A binder for this amidohydrolase family protein from Streptomyces must cover a chemically mixed site, where a strand and neighbouring helices and loops present hydrophobic side chains, backbone hydrogen-bonding groups and charges close together. Burying the hydrophobic groups is favourable, but any polar group covered along with them loses its water and needs a new partner. All structures and outcomes described here are computed, and none has been tested by experiment.

The target sequence is: PGAGGPPGVTVPGVPNFLCDFLLDTTRAAANMIRNRTLDRFPNLSVILPHGGGFLPHIATRLEAFAGSFDPPVDPAVVRDHLHRFYYDTAGPMSPAGTLLATVDPARILFGSDWPACPADVVTDVAVPALAADPALTPALRRAVNRENALRLMPRLVRA

The starting design, an 84-residue minibinder, is: GELTIVADDVPEMEELLDFVKELLDNDDNFEIDIFVFPDDDDDDDVYVRVSDTSNEEILEKLLEAIDIAEELGAVLVATLRRRR

Predicted complex (target, then binder):
């Protein structure tokens, strides 16, 4: 009986961006998996915000219950999509540890939805909690902070 | 949810266009932000937000951005979101 209210407000007194944005991302990614989007559009580079929402956390559950999708999904499709998405670490969670257990570190992008947000809405390219995350080695921190984005979009360094 | 898609060459831009067409065929409740990041340091970045308009105009603006990106040798970045 938490929120009990209309859609989009699940727990009174808890801002909706704490949970609902992550659920929105999770649902969008699950829908792309159901539609086999990355198989149908094999050259797209798709970046999921907020560390993929809850997607990396529930990766094993999605794979185990792939047959419960309508239509059913091959578990290999679930696994392949999870490894092919890029993950932006924007958000106040500990995504490095969860992401590193689930995804290739080269697909992790540090930032606040850069480059997809208009420049005037990008407020901070540093996330202190992520930057201080003990699960990141210095080499992984450099990759997450900058090098992965440079491989995807080389023009990031032009200014 | 938001989704961000990066297209760095013509085949990727054509796939982005086809993907957006599919989304718009099934739903008219999307906004799109389009960024063009040119290769040449002398060229300015281009930003377009398409909202409160028809799916036909969204596709027209995406096609224009693709033409610009191809001419400039640029990376095209699109952010798709549902209107709230």
């Amino acid at each position: 009986p938490g929120a009990g209210g209309p859609p989009g407000v699940t727990v009174p007194g808890v801002p909706n961006f704490l949970c609902d944005f992550l659920l929105d991302t999770t649902r969008a990614a699950a829908n792309m998996i159901r539609n086999r989007t990355l198989d149908r559009f094999p050259n797209l580079s798709v970046i999921l915000p907020h560390g993929g929402g809850f997607l990396p956390h529930i990766a094993t559950r999605l794979e185990a219950f792939a047959g419960s999708f309508d239509p059913p999904v091959d578990p290999a499709v679930v696994r392949d999509h999870l490894h092919r998405f890029y993950y932006d670490t924007a958000g106040p969670m500990s995504p490095a540890g969860t992401l590193l257990a689930t995804v290739d570190p080269a697909r992790i992008l540090f930032g606040s939805d850069w480059p997809a947000c208009p420049a005037d809405v990008v407020t901070d390219v540093a996330v202190p909690a992520l930057a201080a995350d003990p699960a990141l080695t210095p080499a992984l921190r450099r990759a997450v902070n900058r090098e992965n984005a440079l491989r995807l979009m080389p023009r990031l360094v032009r200014a | 949810g938001e989704l961000t898609i990066v297209a760095d060459d013509v085949p990727e831009m054509e796939e982005l266009l086809d993907f957006v067409k599919e989304l718009l065929d099934n739903d008219d409740n999307f906004e799109i932000d389009i960024f063009v990041f040119p290769d040449d340091d002398d060229d300015d970045d281009v930003y377009v937000r398409v909202s409160d308009t028809s799916n036909e105009e969204i596709l027209e603006k995406l096609l224009e951005a693709i033409d610009i990106a191809e001419e400039l040798g640029a990376v095209l970045v699109a952010t798709l979101r549902r209107r709230r």

The binder's first strand pairs with the target's strand through backbone hydrogen bonds, from Thr4 to target Ile47 and from Val6 to target Ser45. Its first helix lies against target residues Thr37 to Leu44. Each round alters the best design so far, called the template, and is compared with it.

## Round 1: E15R/E22R

Both positions lie in the binder's first helix. Glu15 contacts target Phe41, Asn43 and Leu44, hydrogen bonding to the backbone of the latter two and to the Asn43 side chain, while Glu22 forms a salt bridge with target Arg40. Swapping in E15R/E22R is predicted to leave a far weaker binder, with no reliable placement on the target. Arginine cannot replace a carboxylate as a hydrogen-bond acceptor and would probably repel Arg40, although either substitution could be responsible.

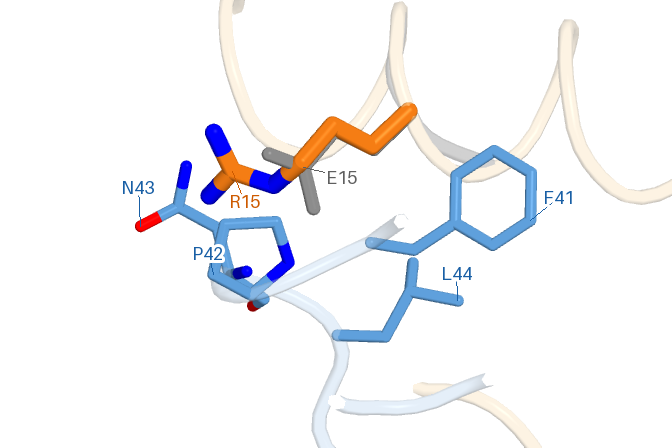
E15R near target Phe41, Pro42, Asn43 and Leu44, with the variant laid onto the earlier pose (old side chain gray, new one orange, target residues blue). These views use one predicted model apiece and draw its polar contacts as dashes; the text goes by what most predictions agree on, which may be fewer bonds.

## Round 2: F19V/F37M

Binder Phe19, in the first helix, rests against target Thr37, Phe41 and Leu44, and binder Phe37, in the second strand, meets target Pro115. Here F19V/F37M lowers predicted binding, and the arrangement of the complex becomes uncertain. Losing aromatic surface at one or both positions plausibly loosens the packing.

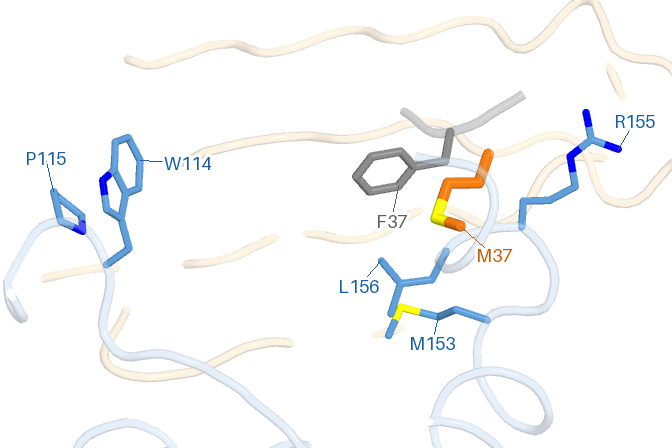
F37M beside target Trp114, Pro115, Met153, Arg155 and Leu156.

## Round 3: E22D/F37K

These substitutions shorten the binder's acid paired with target Arg40 and replace its ring against target Pro115 with a charged chain. Predicted affinity after E22D/F37K stands below that of the template, again without a dependable pose. Aspartate may fall short of Arg40, or lysine may suit a nonpolar patch poorly.

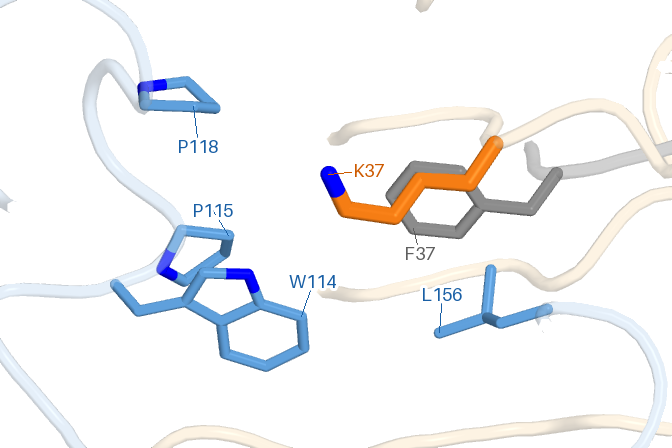
F37K beside target Trp114, Pro115, Pro118 and Leu156.

## Round 4: I5L

Binder Ile5 sits in the pairing strand and touches target Leu44. Swapping in I5L is expected to give a stronger binder. Leu5 reaches target Val46 as well as Leu44. In the binder's helix, Leu16 takes over from Glu15 in packing against Leu44, and Phe19 gains target Met32. Since the two side chains are isomers, the benefit probably comes from shape, with the branch moved farther from the backbone. This variant becomes the template.

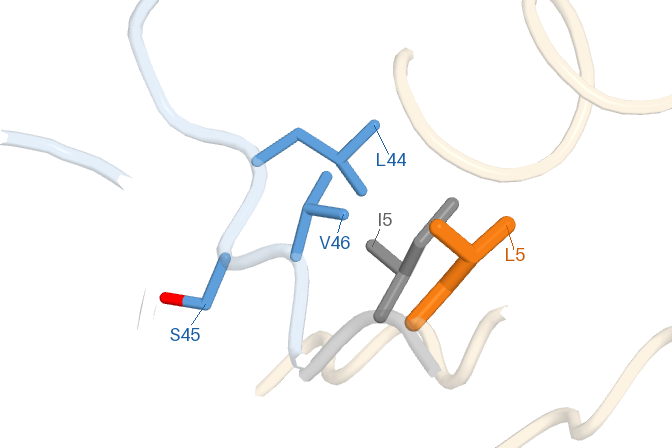
I5L beside target Leu44, Ser45 and Val46.

## Round 5: E15V

Binder Glu15 now touches target Phe41 and Asn43 and retains its hydrogen bonds to Asn43 and Leu44. Here E15V lowers computed binding. Val15 contacts all three residues but cannot hydrogen bond through its side chain, and binder Glu12, Leu16 and Phe19 each give up a contact. New packing near target Met153 and Pro154 evidently does not compensate, suggesting that the loop at Asn43 needs a polar partner.

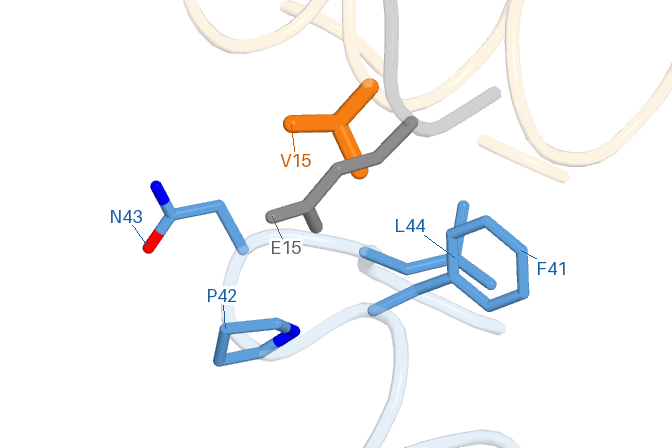
E15V beside target Phe41, Pro42, Asn43 and Leu44.

## Round 6: L5V/E15I

This pair shrinks binder Leu5, which lies against target Leu44 and Val46, and puts a hydrocarbon in place of Glu15, the hydrogen-bonding partner of the Asn43 loop. Modelled affinity after L5V/E15I stands far below that of the template, and no credible pose emerges. Reduced strand packing may compound the loss of hydrogen bonds, but the contributions cannot be separated.

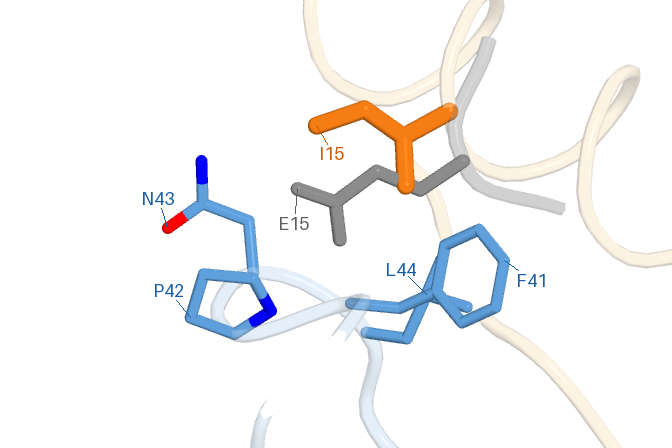
E15I beside target Phe41, Pro42, Asn43 and Leu44.

## Round 7: E15D/N26Q

Binder Glu15, facing the same loop, is shortened by a methylene group, while Asn26, farther along the helix and without lasting target contact, is lengthened by one. Swapping in E15D/N26Q is predicted to strengthen binding. Asp15 contacts target Phe41, Asn43 and Leu44 and hydrogen bonds to the backbone and side chain of Asn43, though no longer to Leu44. Binder Pro11 gains Asn43, Val6 gains Met153 and Asp8 gains Pro154, while Leu5 and Leu16 release Leu44 and Phe37 releases Met153.

The shorter acid may seat the helix more snugly. Gln26 stays clear of the target, but an indirect contribution cannot be excluded. Both substitutions pass into the template.

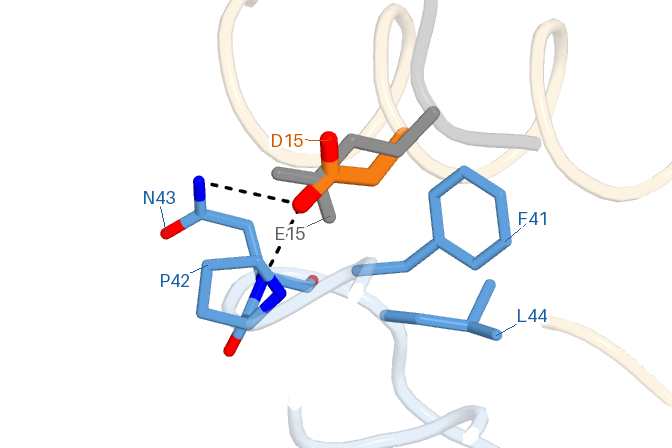
E15D beside target Phe41, Pro42, Asn43 and Leu44.

## Round 8: V6N/V75T

Binder Val6 pairs its backbone with target Ser45 and packs against Ile47, Leu152 and Met153. Binder Val75, in the fourth strand, touches target Met153 and Arg155. Here V6N/V75T sharply lowers predicted binding. The binder shifts, Asn6 holds no persistent contact, Thr75 only grazes Leu152, and binder Asp8 and Asp39 lose packing on target Pro154 and Arg155. Polar groups are probably costly to bury on this hydrophobic patch, though neither substitution is tested alone.

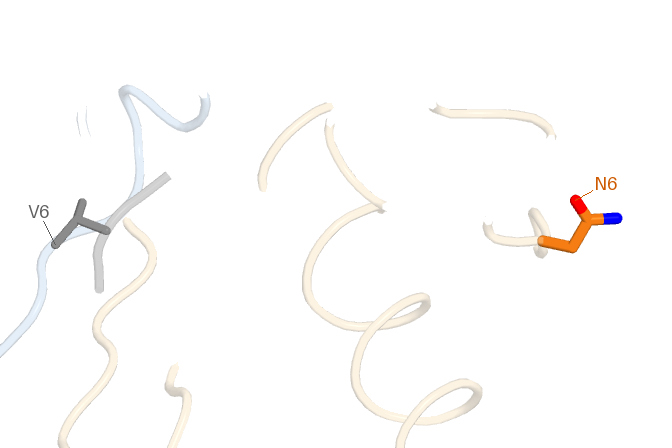
V6N, with the old binder laid onto the new pose and no target residue near enough to draw.

## Round 9: P11K

Binder Pro11, near the start of the first helix, touches target Asn43. Computed affinity after P11K stands about level with that of the template. Lys11 preserves the contact, while binder Phe37 loses target Leu156. The position appears to need no particular ring shape, and the template keeps proline.

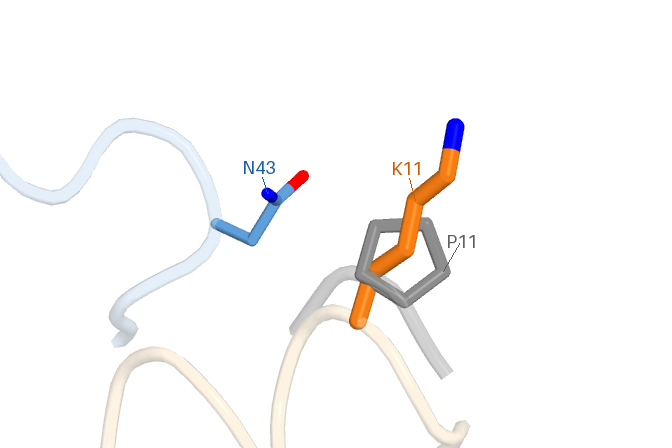
P11K beside target Asn43.

## Round 10: D15Q

Binder Asp15 lies against target Phe41, Asn43 and Leu44 and hydrogen bonds to Asn43. Swapping in D15Q is expected to leave a weaker binder. Gln15 bonds to the backbone of Asn43 and Leu44 but misses the Asn43 side chain. Binder Leu5 and Leu16 regain Leu44 and Glu2 meets target Pro49, while Asp8 and Pro11 lose packing. Polarity alone thus seems insufficient, with length, charge or both favouring aspartate.

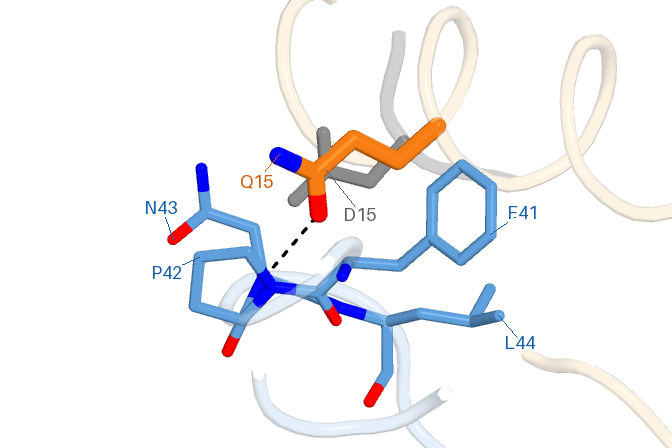
D15Q beside target Phe41, Pro42, Asn43 and Leu44.

## Round 11: E22Y

Glu22 supplies the binder helix's salt bridge to target Arg40. Here E22Y lowers modelled binding. Tyr22 lies against Arg40 and hydrogen bonds to target Asn35. Binder Leu5 recovers Leu44, but Pro11 loses Asn43 and Phe37 loses Leu156. The new interactions apparently fail to repay the loss of the charge pair.

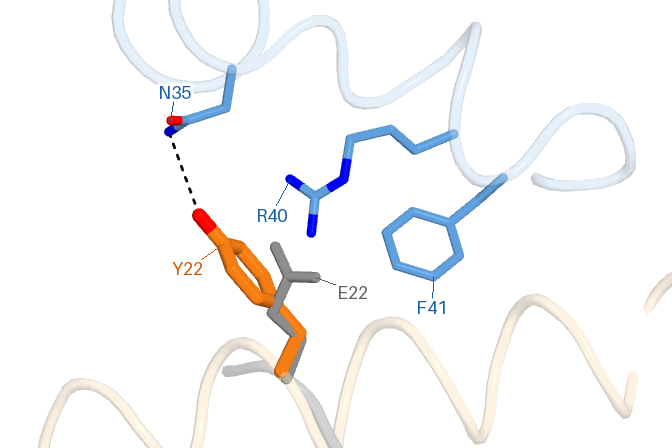
E22Y beside target Asn35, Arg40 and Phe41.

## Round 12: D18L

Binder Asp18, one helical turn beyond Asp15, touches target Phe41. Predicted affinity after D18L roughly matches that of the template, which is retained. Leu18 touches the same ring. Elsewhere, a backbone hydrogen bond to target Arg155 passes from binder Gly73 to Pro38, and Asp8 loses Pro154. The contact at position 18 may be too exposed to reward hydrophobicity.

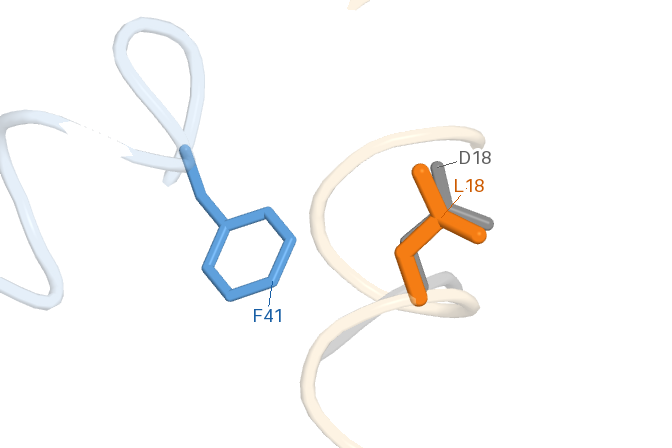
D18L beside target Phe41.

## Round 13: D18K/D43E

This round reverses the charge of binder Asp18, next to target Phe41, and lengthens binder Asp43, a loop residue with no regular target contact. Swapping in D18K/D43E is predicted to leave an about equally good binder. Lys18 still meets Phe41, and Glu43 remains unengaged. Position 18 seems to accept acidic, basic and nonpolar side chains alike. Neither substitution is kept.

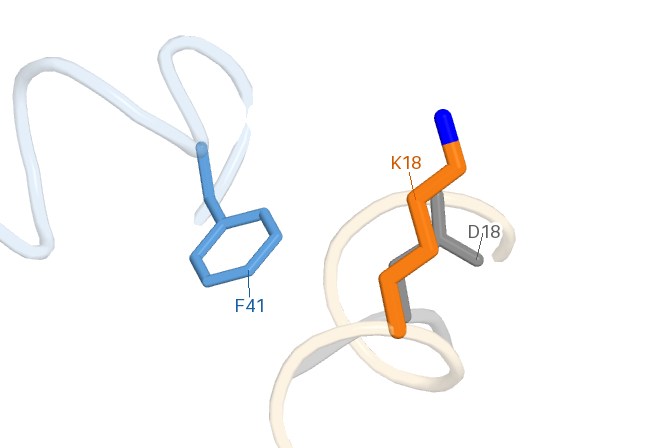
D18K beside target Phe41.

## Round 14: P11K/V77I

Lysine again replaces binder Pro11 at target Asn43, now alongside a larger residue for Val77, which touches target Trp114 from the binder's fourth strand. Here P11K/V77I keeps predicted binding about steady. Lys11 holds its contact, Ile77 only brushes target Met153, and binder Asp8 gains a hydrogen bond to the Arg155 backbone. Given round 9, the Trp114 contact appears dispensable. The template is unchanged.

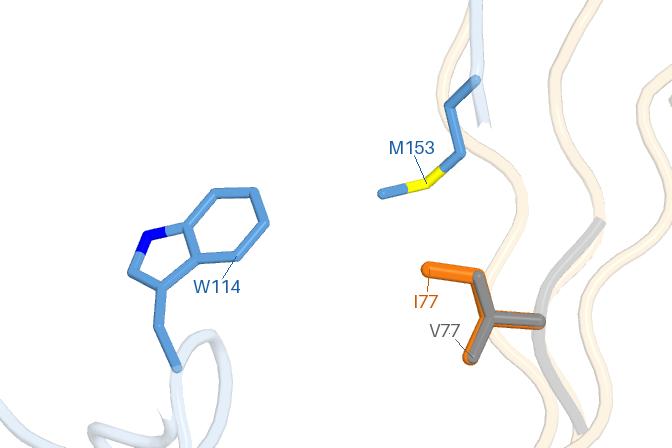
V77I beside target Trp114 and Met153.

## Round 15: D8M

Binder Asp8, in the loop after the pairing strand, touches target Pro154 and forms a salt bridge with Arg155. Expected affinity after D8M stands about level with that of the template. Met8 gives up the bridge and packs against target Leu152 and Pro154, so added hydrophobic contact may offset the lost charge pair. The substitution is not carried forward.

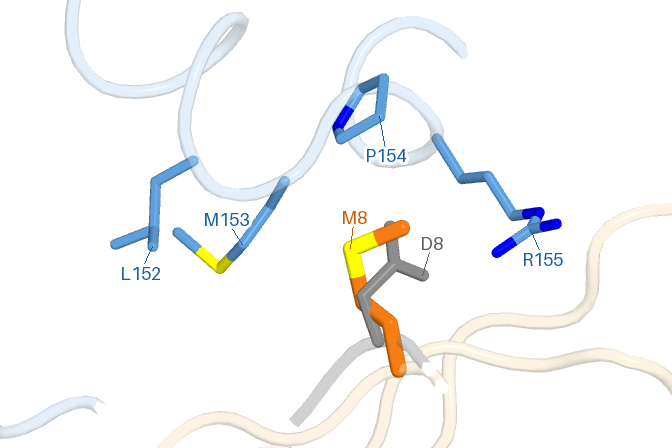
D8M beside target Leu152, Met153, Pro154 and Arg155.

## Round 16: E2M/D8N

Binder Glu2, at the start of the pairing strand, barely reaches target Pro49, while Asp8 engages Pro154 and Arg155. Swapping in E2M/D8N is predicted to give a stronger binder. Met2 lies against target Asp24 and Ala28 and makes a backbone hydrogen bond to Thr25. Asn8 hydrogen bonds to the Leu152 backbone and, through its own backbone, to Arg155. Binder Arg82 gains Asp24, while Pro11 loses Asn43 and Phe35 loses Pro115.

Methionine removes a negative charge near Asp24, and asparagine can donate a hydrogen bond where aspartate cannot. Either or both may explain the gain, and both are kept.

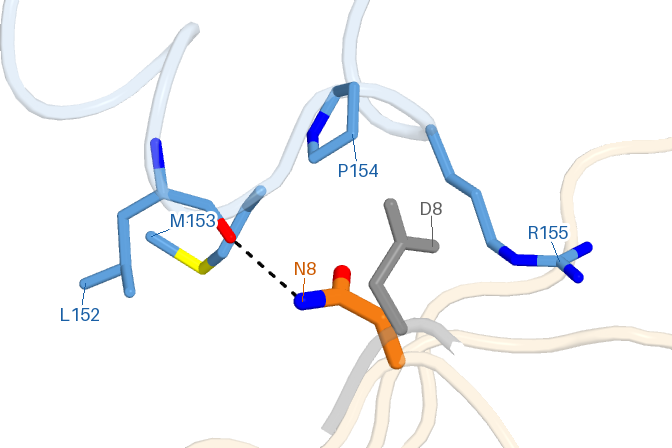
D8N beside target Leu152, Met153, Pro154 and Arg155.

## The resulting design

The best design overall carries E2M/I5L/D8N/E15D/N26Q. It is predicted to bind far better than the starting design, with a confidently modelled interface.

Its sequence is: GMLTLVANDVPEMEDLLDFVKELLDQDDNFEIDIFVFPDDDDDDDVYVRVSDTSNEEILEKLLEAIDIAEELGAVLVATLRRRR

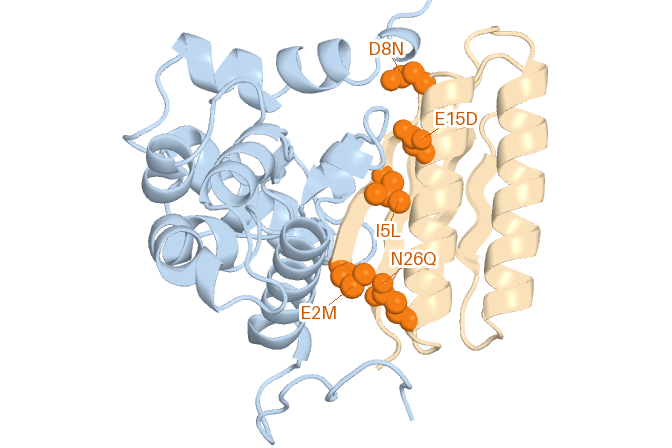
The final complex, with the target pale blue, the binder pale orange and the side chains that differ from the start as orange spheres.

## What the target asks of a binder

The predictions favour a binder strand paired with target Ser45 and Ile47 through positions 6 and 4, with leucine at position 5 against Val46 and nonpolar residues at 6 and 75 over the Met153 patch. On the binder's helix, they favour aspartate at 15 for target Asn43 and glutamate at 22 for Arg40. The phenylalanines at 19 and 37 are best retained, although they are only altered in combinations. Methionine at 2 and asparagine at 8 are favoured as a pair, engaging the target's Asp24 helix and the backbone near Leu152.

Binder positions 11 and 18 appear permissive. The predictions argue against a hydrocarbon or glutamine at 15, losing the charge at 22, placing arginines at both, and making positions 6 and 75 polar together.